Student: The target is a CULT domain-containing protein from Desulfosarcina, with this sequence: MHGQTMMNPVPKPVGQLNLPPSLPNCFLLLRPHSRPQKRRDGDPHTSPDDETATRPDEAVVCRQCLHPITSVVEQRVINSAHVHTFANPSGILFEIACYRNASGCGYIGPTSAEFTWFPGFVWRIAVCTNCLIHLGWRFIAVDGNFFHGLITSRLIFPKI

The starting minibinder is: GPEDLPPDLKKLYDAIQKIINILKDLIAKGPNEDFKKQLRDYVKGLIQNIKNFIEALKESGMPQKDVEPYEDLLKEAQDAYKKLQ

Computed backbone of the complex, before any changes:
Amino acid sequence: MHGQTMMNPVPKPVGQLNLPPSLPNCFLLLRPHSRPQKRRDGDPHTSPDDETATRPDEAVVCRQCLHPITSVVEQRVINSAHVHTFANPSGILFEIACYRNASGCGYIGPTSAEFTWFPGFVWRIAVCTNCLIHLGWRFIAVDGNFFHGLITSRLIFPKI
Amino acid sequence: GPEDLPPDLKKLYDAIQKIINILKDLIAKGPNEDFKKQLRDYVKGLIQNIKNFIEALKESGMPQKDVEPYEDLLKEAQDAYKKLQ
């Protein structure tokens, strides 16, 4: 972690060739294309002190790697419930919680309407951008409205 | 096959394949023990990432034709890992 000085030569063993520094980042190709790394990049909201100046941040994080995925302020009620249980085509049950924004997710695969759990919404697979575990799906309606259905057993929620 | 993958999956497949090819080259050059340990750690992480990705595809009901190329990449990475032991 070298942030204070301009010395950046990393001593490497003589026989070492360059590992591409972005090899762990090859999965960044899954991120949605937006202007990267502005004031909103490291945080899902634009104002970190917006509502939580006196309360702890209410981050919902990846259970596998603790990467921030979303926030309790992003919770949404869809079809009269925040939490739903559905089966995929193979009969595997998923309990999902609904969130508007989930900046810690990356997306893979084409947009699909196949077997959608929310009529009128197409979906894309959502994974943790840090460790790539399957976290759920982003659902997008024809009018552009969207939300994330995130698998609750793969998240750690802040205390109530 | 990989040429039949949807575009987003093909793009990622190609990126992982390039990385594996670089790893195979590095391994073939006979790295010293310090570098070999760095390669082992890297390849171990790559293997886990590919496994996670395969599971995401399967859990979303993607057809086997879209999963199989990534299973092949997993085998290649595992073979490279064995050579680093």

All structures and binding changes here are computed predictions rather than experimental observations.

The first candidate carries L57H and K58A in the binder's second helix. L57 grazes target I108 and I125, and K58 grazes target N88. Does the pair weaken or strengthen the grip?

Tutor: It weakens the predicted grip, so the start remains the working design. H57 rests against target I125, A58 still grazes N88, and the binder shifts position. A polar histidine may suit that hydrophobic spot poorly, but either replacement could be responsible.

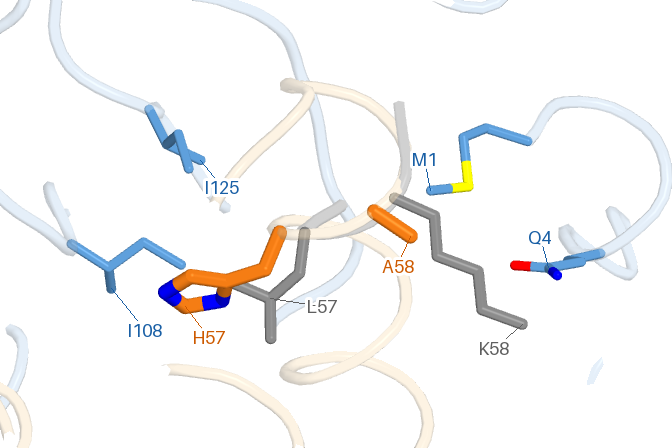
L57H and K58A are shown with target I108 and I125, with old side chains gray, new ones orange and target residues blue. Dashes in these pictures mark polar contacts in a single prediction; the text follows the consensus of the predictions, so the two can differ.

Student: Binder N52 hydrogen-bonds to the backbone of target C131 and lies against L132 and I133. Does N52W bind more tightly or more loosely than the working design?

Tutor: Neither; it is predicted to bind about as well, so N52 stays. Tryptophan touches target Q64, C131 and I133, while binder F53 gains target F27. The added packing may offset the lost hydrogen bond.

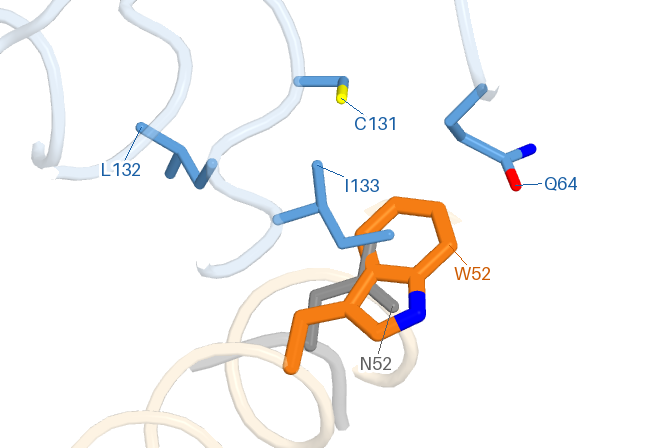
N52W is shown with target Q64, C131, L132 and I133.

Student: D34, in the binder's second helix, has no lasting contact with the target. What consequence does D34E have?

Tutor: Essentially none for predicted binding, and it is not kept. Glutamate finds no steady partner either, and it preserves the charge, which probably explains the indifference.

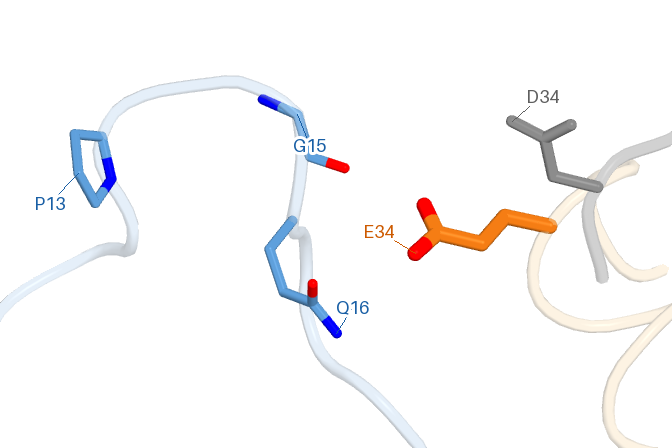
D34E is shown with target P13, G15 and Q16.

Student: In the same helix, F35 touches target Q16. Binder E59 lies against target F94, with a backbone hydrogen bond to N88, a hydrogen bond to H134 and a salt bridge to R154. What happens if we go with F35T and E59L?

Tutor: Predicted binding gets much weaker, and the binder cannot be placed reliably, so its new contacts are unknown. Leucine cannot supply glutamate's charge or side-chain hydrogen bonds, a likely cost, though F35T may contribute.

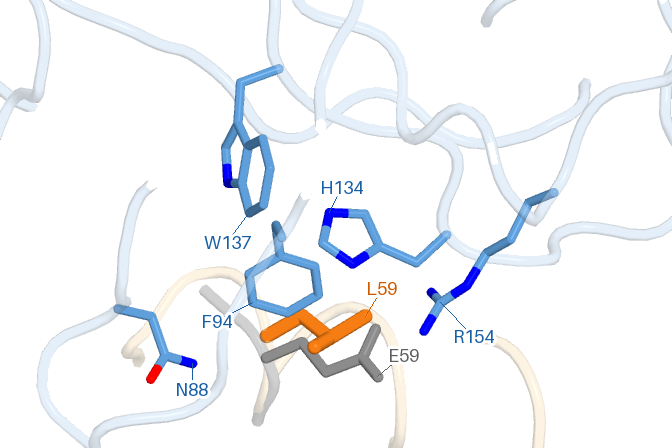
E59L, overlaid on the earlier design's pose, is shown with target N88, F94, H134 and R154.

Student: E59T alone changes that partner of target H134 and R154. Would you keep it or drop it?

Tutor: Drop it; predicted binding suffers badly, and no dependable arrangement emerges. This isolates position 59. Threonine is short and uncharged, so it probably cannot bridge those residues, and its branched side chain is less favorable in a helix.

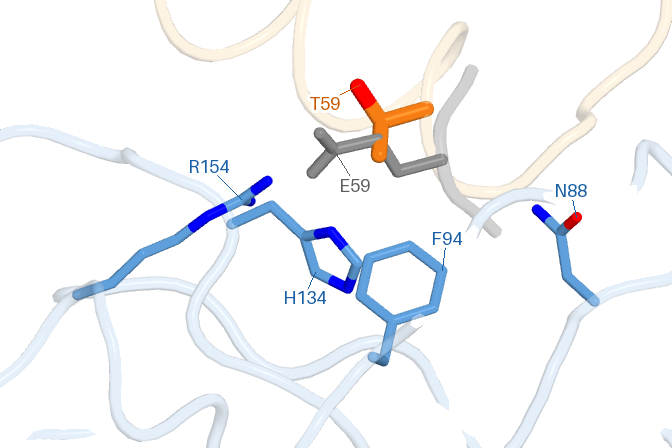
E59T is shown with target N88, F94, H134 and R154.

Student: Binder I19, in the first helix, touches target L23 and C26. Binder S60, in the second, sits against target W123 and I125 and hydrogen-bonds to W137. Do I19M and S60E weaken or strengthen the grip?

Tutor: They greatly weaken the predicted grip and leave the binder's position uncertain. I suspect glutamate pushes bulk and charge into a tight, largely hydrophobic site, but its effect is not separated from that of I19M.

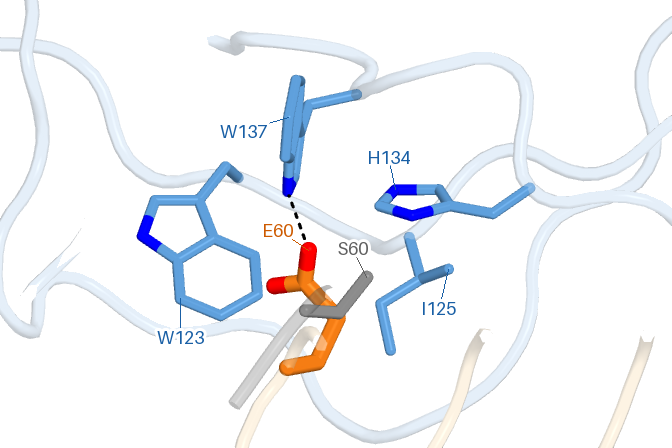
S60E is shown with target W123, I125, H134 and W137.

Student: Binder A56, a helical turn from S60, rests on target H134. Does A56V bind more tightly or more loosely?

Tutor: Far more loosely, by prediction, with no trustworthy structure of the complex. Valine adds only two methyl groups, which suggests that the helix lies too close to the target to admit them. Its lower preference for helices could also matter.

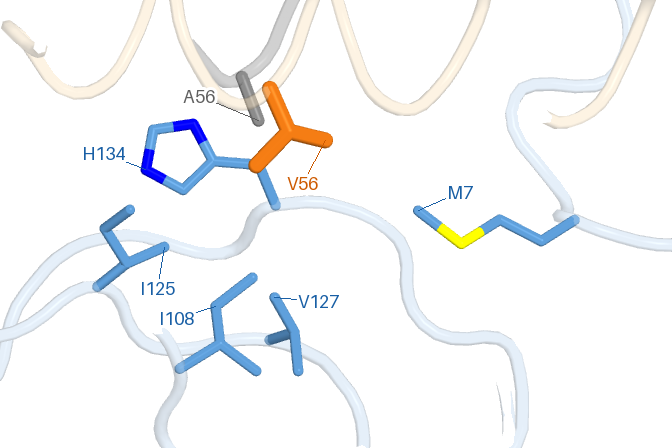
A56V is shown with target I108, I125, V127 and H134.

Student: Binder N32 is a loop residue with no steady partner. What consequence does N32H have together with A56Y, again at the alanine facing target H134?

Tutor: Modelled binding becomes much weaker, and the placement is unresolved. Crowding by tyrosine would fit the valine result, although N32H is not examined alone.

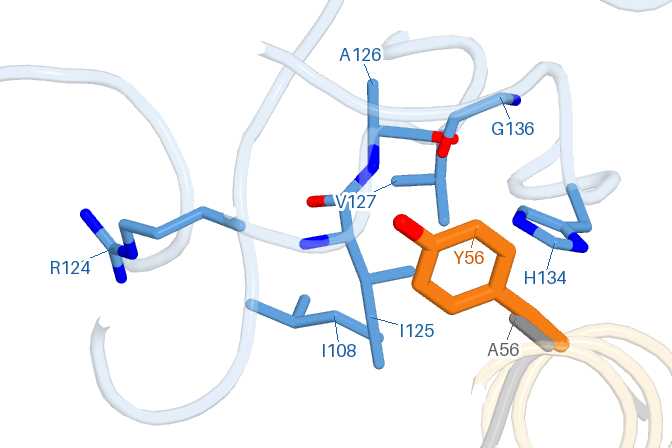
A56Y, overlaid on the earlier design's pose, is shown with target I108, I125, V127 and H134.

Student: Binder N49, in the second helix, touches target F27 and L132, while binder E59 bridges H134 and R154. What happens with N49F and E59Q?

Tutor: Binding is expected to get far weaker, and no new contacts can be trusted. Glutamine has glutamate's length without its charge, so losing the salt bridge is a plausible cause. The bulkier F49 could hurt too.

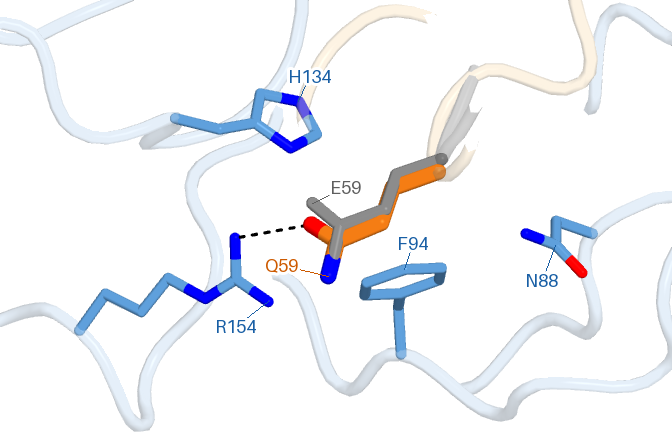
E59Q is shown with target N88, F94, H134 and R154.

Student: F35Y adds a hydroxyl to the binder ring touching target Q16. Keep it or drop it?

Tutor: Either way; predicted binding hardly shifts, and the start is still the working design. Tyrosine touches target L17 instead, apparently an even trade along the same loop.

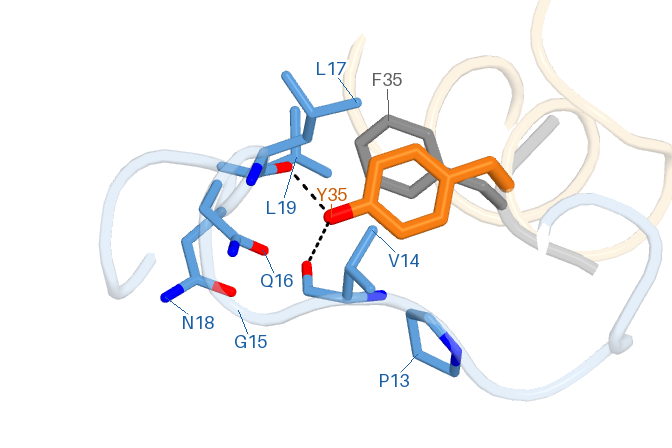
F35Y is shown with target G15, Q16, L17 and L19.

Student: Binder L26, in the first helix, leans on target L17. Does L26H, with E59H at the salt bridge to target R154, weaken or strengthen the grip?

Tutor: It sharply weakens the computed grip, leaving no convincing placement. Histidine lacks the negative charge that suits R154, consistent with the other replacements of E59, though losing leucine's hydrophobic contact may add to the cost.

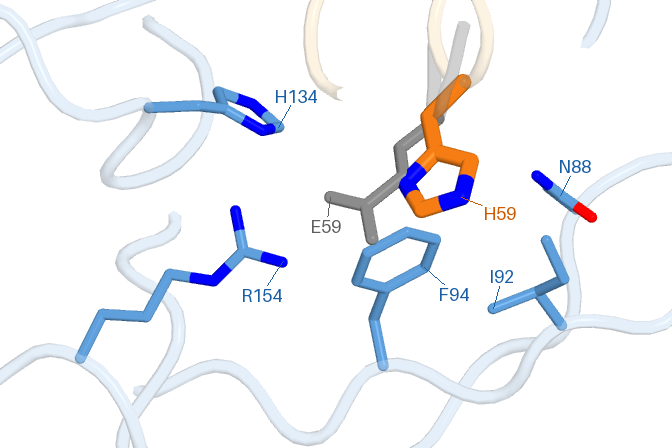
E59H is shown with target N88, F94, H134 and R154.

Student: F35Q exchanges the binder ring on target Q16 for an amide. Does it bind more tightly or more loosely?

Tutor: Much more tightly in the prediction, and it becomes the working design. Q35 lies against target L17, and binder Q38 gains a hydrogen bond to the L17 backbone. Binder I16 and I19 gain target L23 and P20 respectively, while binder I16 and N49 leave target F27. Tyrosine also reaches L17, so that contact alone is no explanation. A slimmer, polar side chain may let this target loop settle better along both helices.

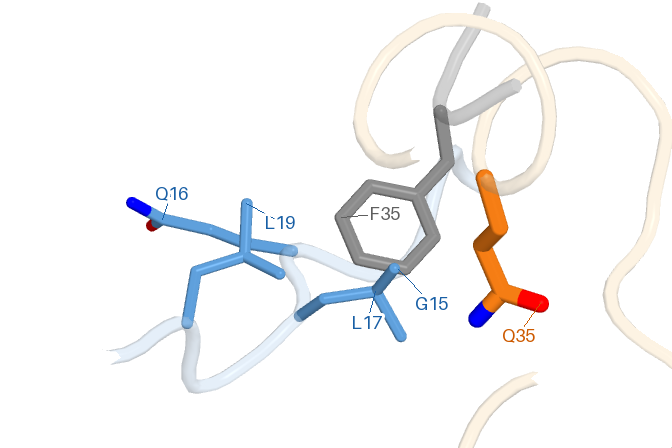
F35Q is shown with target G15, Q16, L17 and L19.

Student: Binder D8, early in the first helix, touches target G109 and forms a salt bridge with R124. Binder F53, in the second, now touches target L23, I108 and L132. What consequence do D8P and F53I have?

Tutor: Predicted binding becomes stronger, and both join F35Q in the working design. P8 gives up the salt bridge and rests on target G109 and P110. I53 retains only target L132, while binder L12 gains target I108. Proline is often tolerated near the start of a helix, and a smaller residue at 53 may make room for L12, but neither replacement can be credited alone.

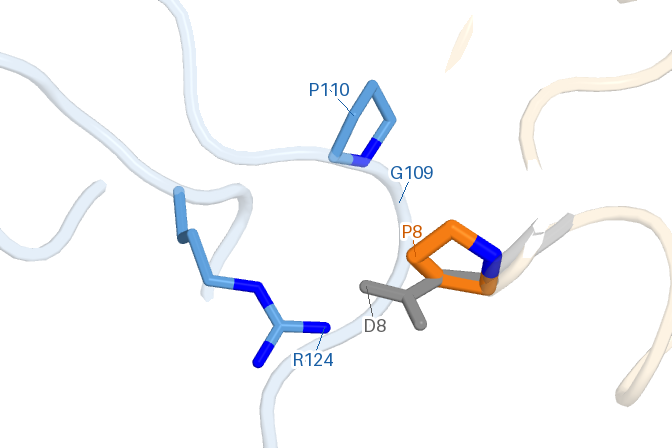
D8P is shown with target G109, P110 and R124.

Student: Binder N49 now touches target L23, P24 and L132. Binder S60 nestles among target W123, I125 and W137, hydrogen-bonding to the latter. What happens with N49W and S60R?

Tutor: Modelled binding gets far weaker, with no reliable fit, so neither is kept. Both add considerable bulk at contact positions, and arginine brings charge to a hydrophobic site. Crowding at either place could explain it.

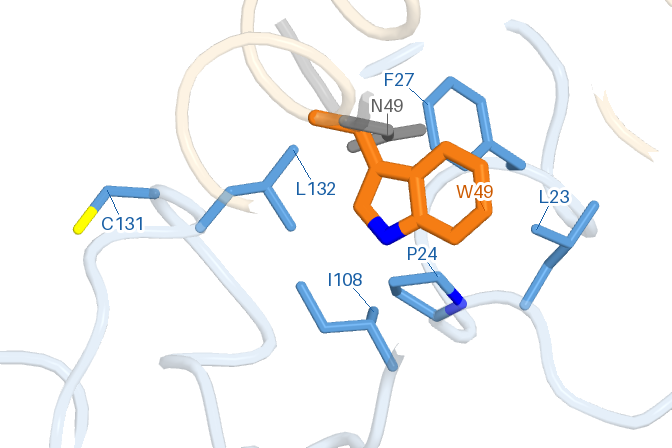
N49W is shown with target L23, P24, F27 and L132.

Student: Binder L39, in the second helix, contacts target L17. Would you keep or drop L39F?

Tutor: Either way; computed binding is about the same, so L39 stays. Phenylalanine meets target L19 instead, and binder Q38 loses its hydrogen bond to the L17 backbone. The gain and losses may cancel.

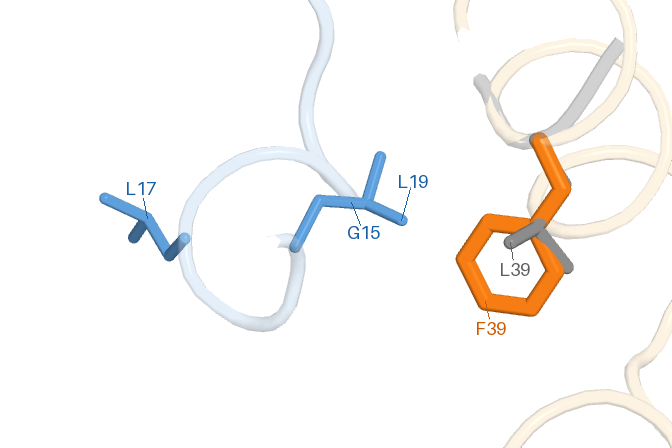
L39F is shown with target G15, L17 and L19.

Student: In the binder's first helix, N21 has no steady target contact and I22 rests on target P20. Do N21D and I22D weaken or strengthen the grip?

Tutor: Neither; the predicted grip is essentially unchanged, and the working design stands. D21 remains unengaged, D22 only brushes P20, and binder Y42 loses a hydrogen bond to the P20 backbone. The contacts do not explain why these losses cost so little.

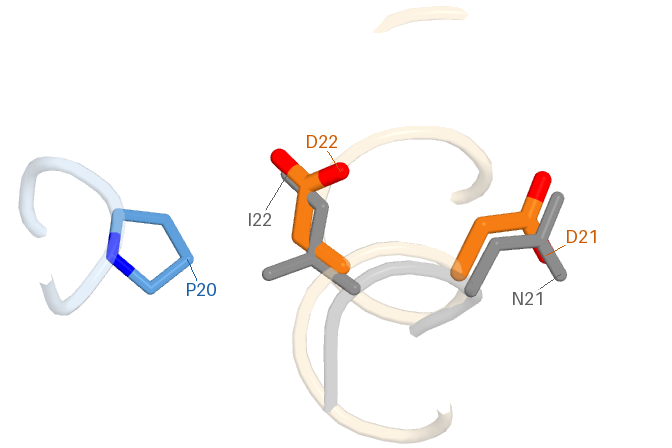
N21D and I22D are shown with target P20.

Student: Binder Q35 touches target L17, and binder Q38 hydrogen-bonds to the backbone of target G15 and L17. With Q35H and Q38H, is binding tighter or looser?

Tutor: Neither; this candidate is expected to bind about as well and is not adopted. H35 keeps L17 and takes over bonding to the G15 backbone, while H38 only skims target L17 and L19. Binder L26 gains L17, and binder Y42 loses its bond to target P20. This loop seems to accept alternative sets of contacts.

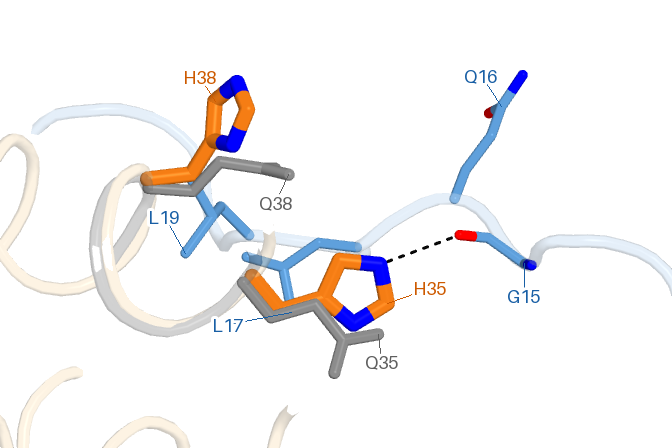
Q35H and Q38H are shown with target G15, Q16, L17 and L19.

Student: Which design is best overall?

Tutor: The one carrying D8P, F35Q and F53I. It is predicted to bind far better than the start, with a confidently modelled interface. Its sequence is: GPEDLPPPLKKLYDAIQKIINILKDLIAKGPNEDQKKQLRDYVKGLIQNIKNIIEALKESGMPQKDVEPYEDLLKEAQDAYKKLQ

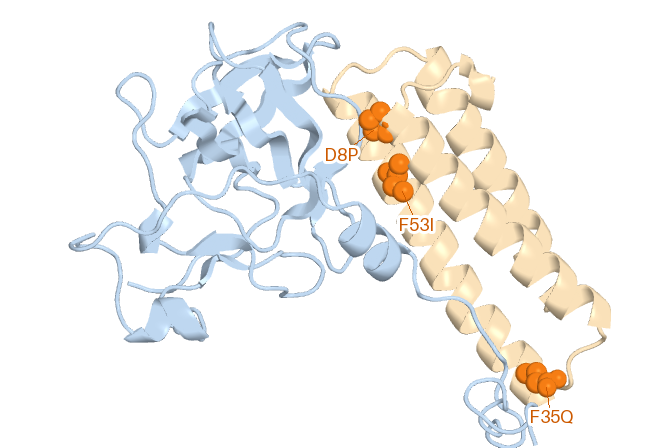
The whole final complex is shown with the target pale blue, the binder pale orange and the side chains changed by D8P, F35Q and F53I as orange spheres.

Student: What does this target want from a binder?

Tutor: The predictions favor a close fit late in the second helix: glutamate at 59 for target H134 and R154, and a small alanine at 56 against H134. Single replacements support both. They also favor serine at 60, hydrogen-bonded to target W137, though that evidence comes from paired replacements.

Beside target L17, they favor glutamine over phenylalanine or tyrosine at binder position 35, while nearby contacts tolerate more variation. Proline at 8 and isoleucine at 53 are favored as a pair, in a design whose hydrophobic L12, I16 and I19 cover target I108, L23 and P20.

The predictions argue against enlarging position 56 or removing the negative charge at 59 and, less certainly, against long charged side chains at 60 or bulky aromatics at 49.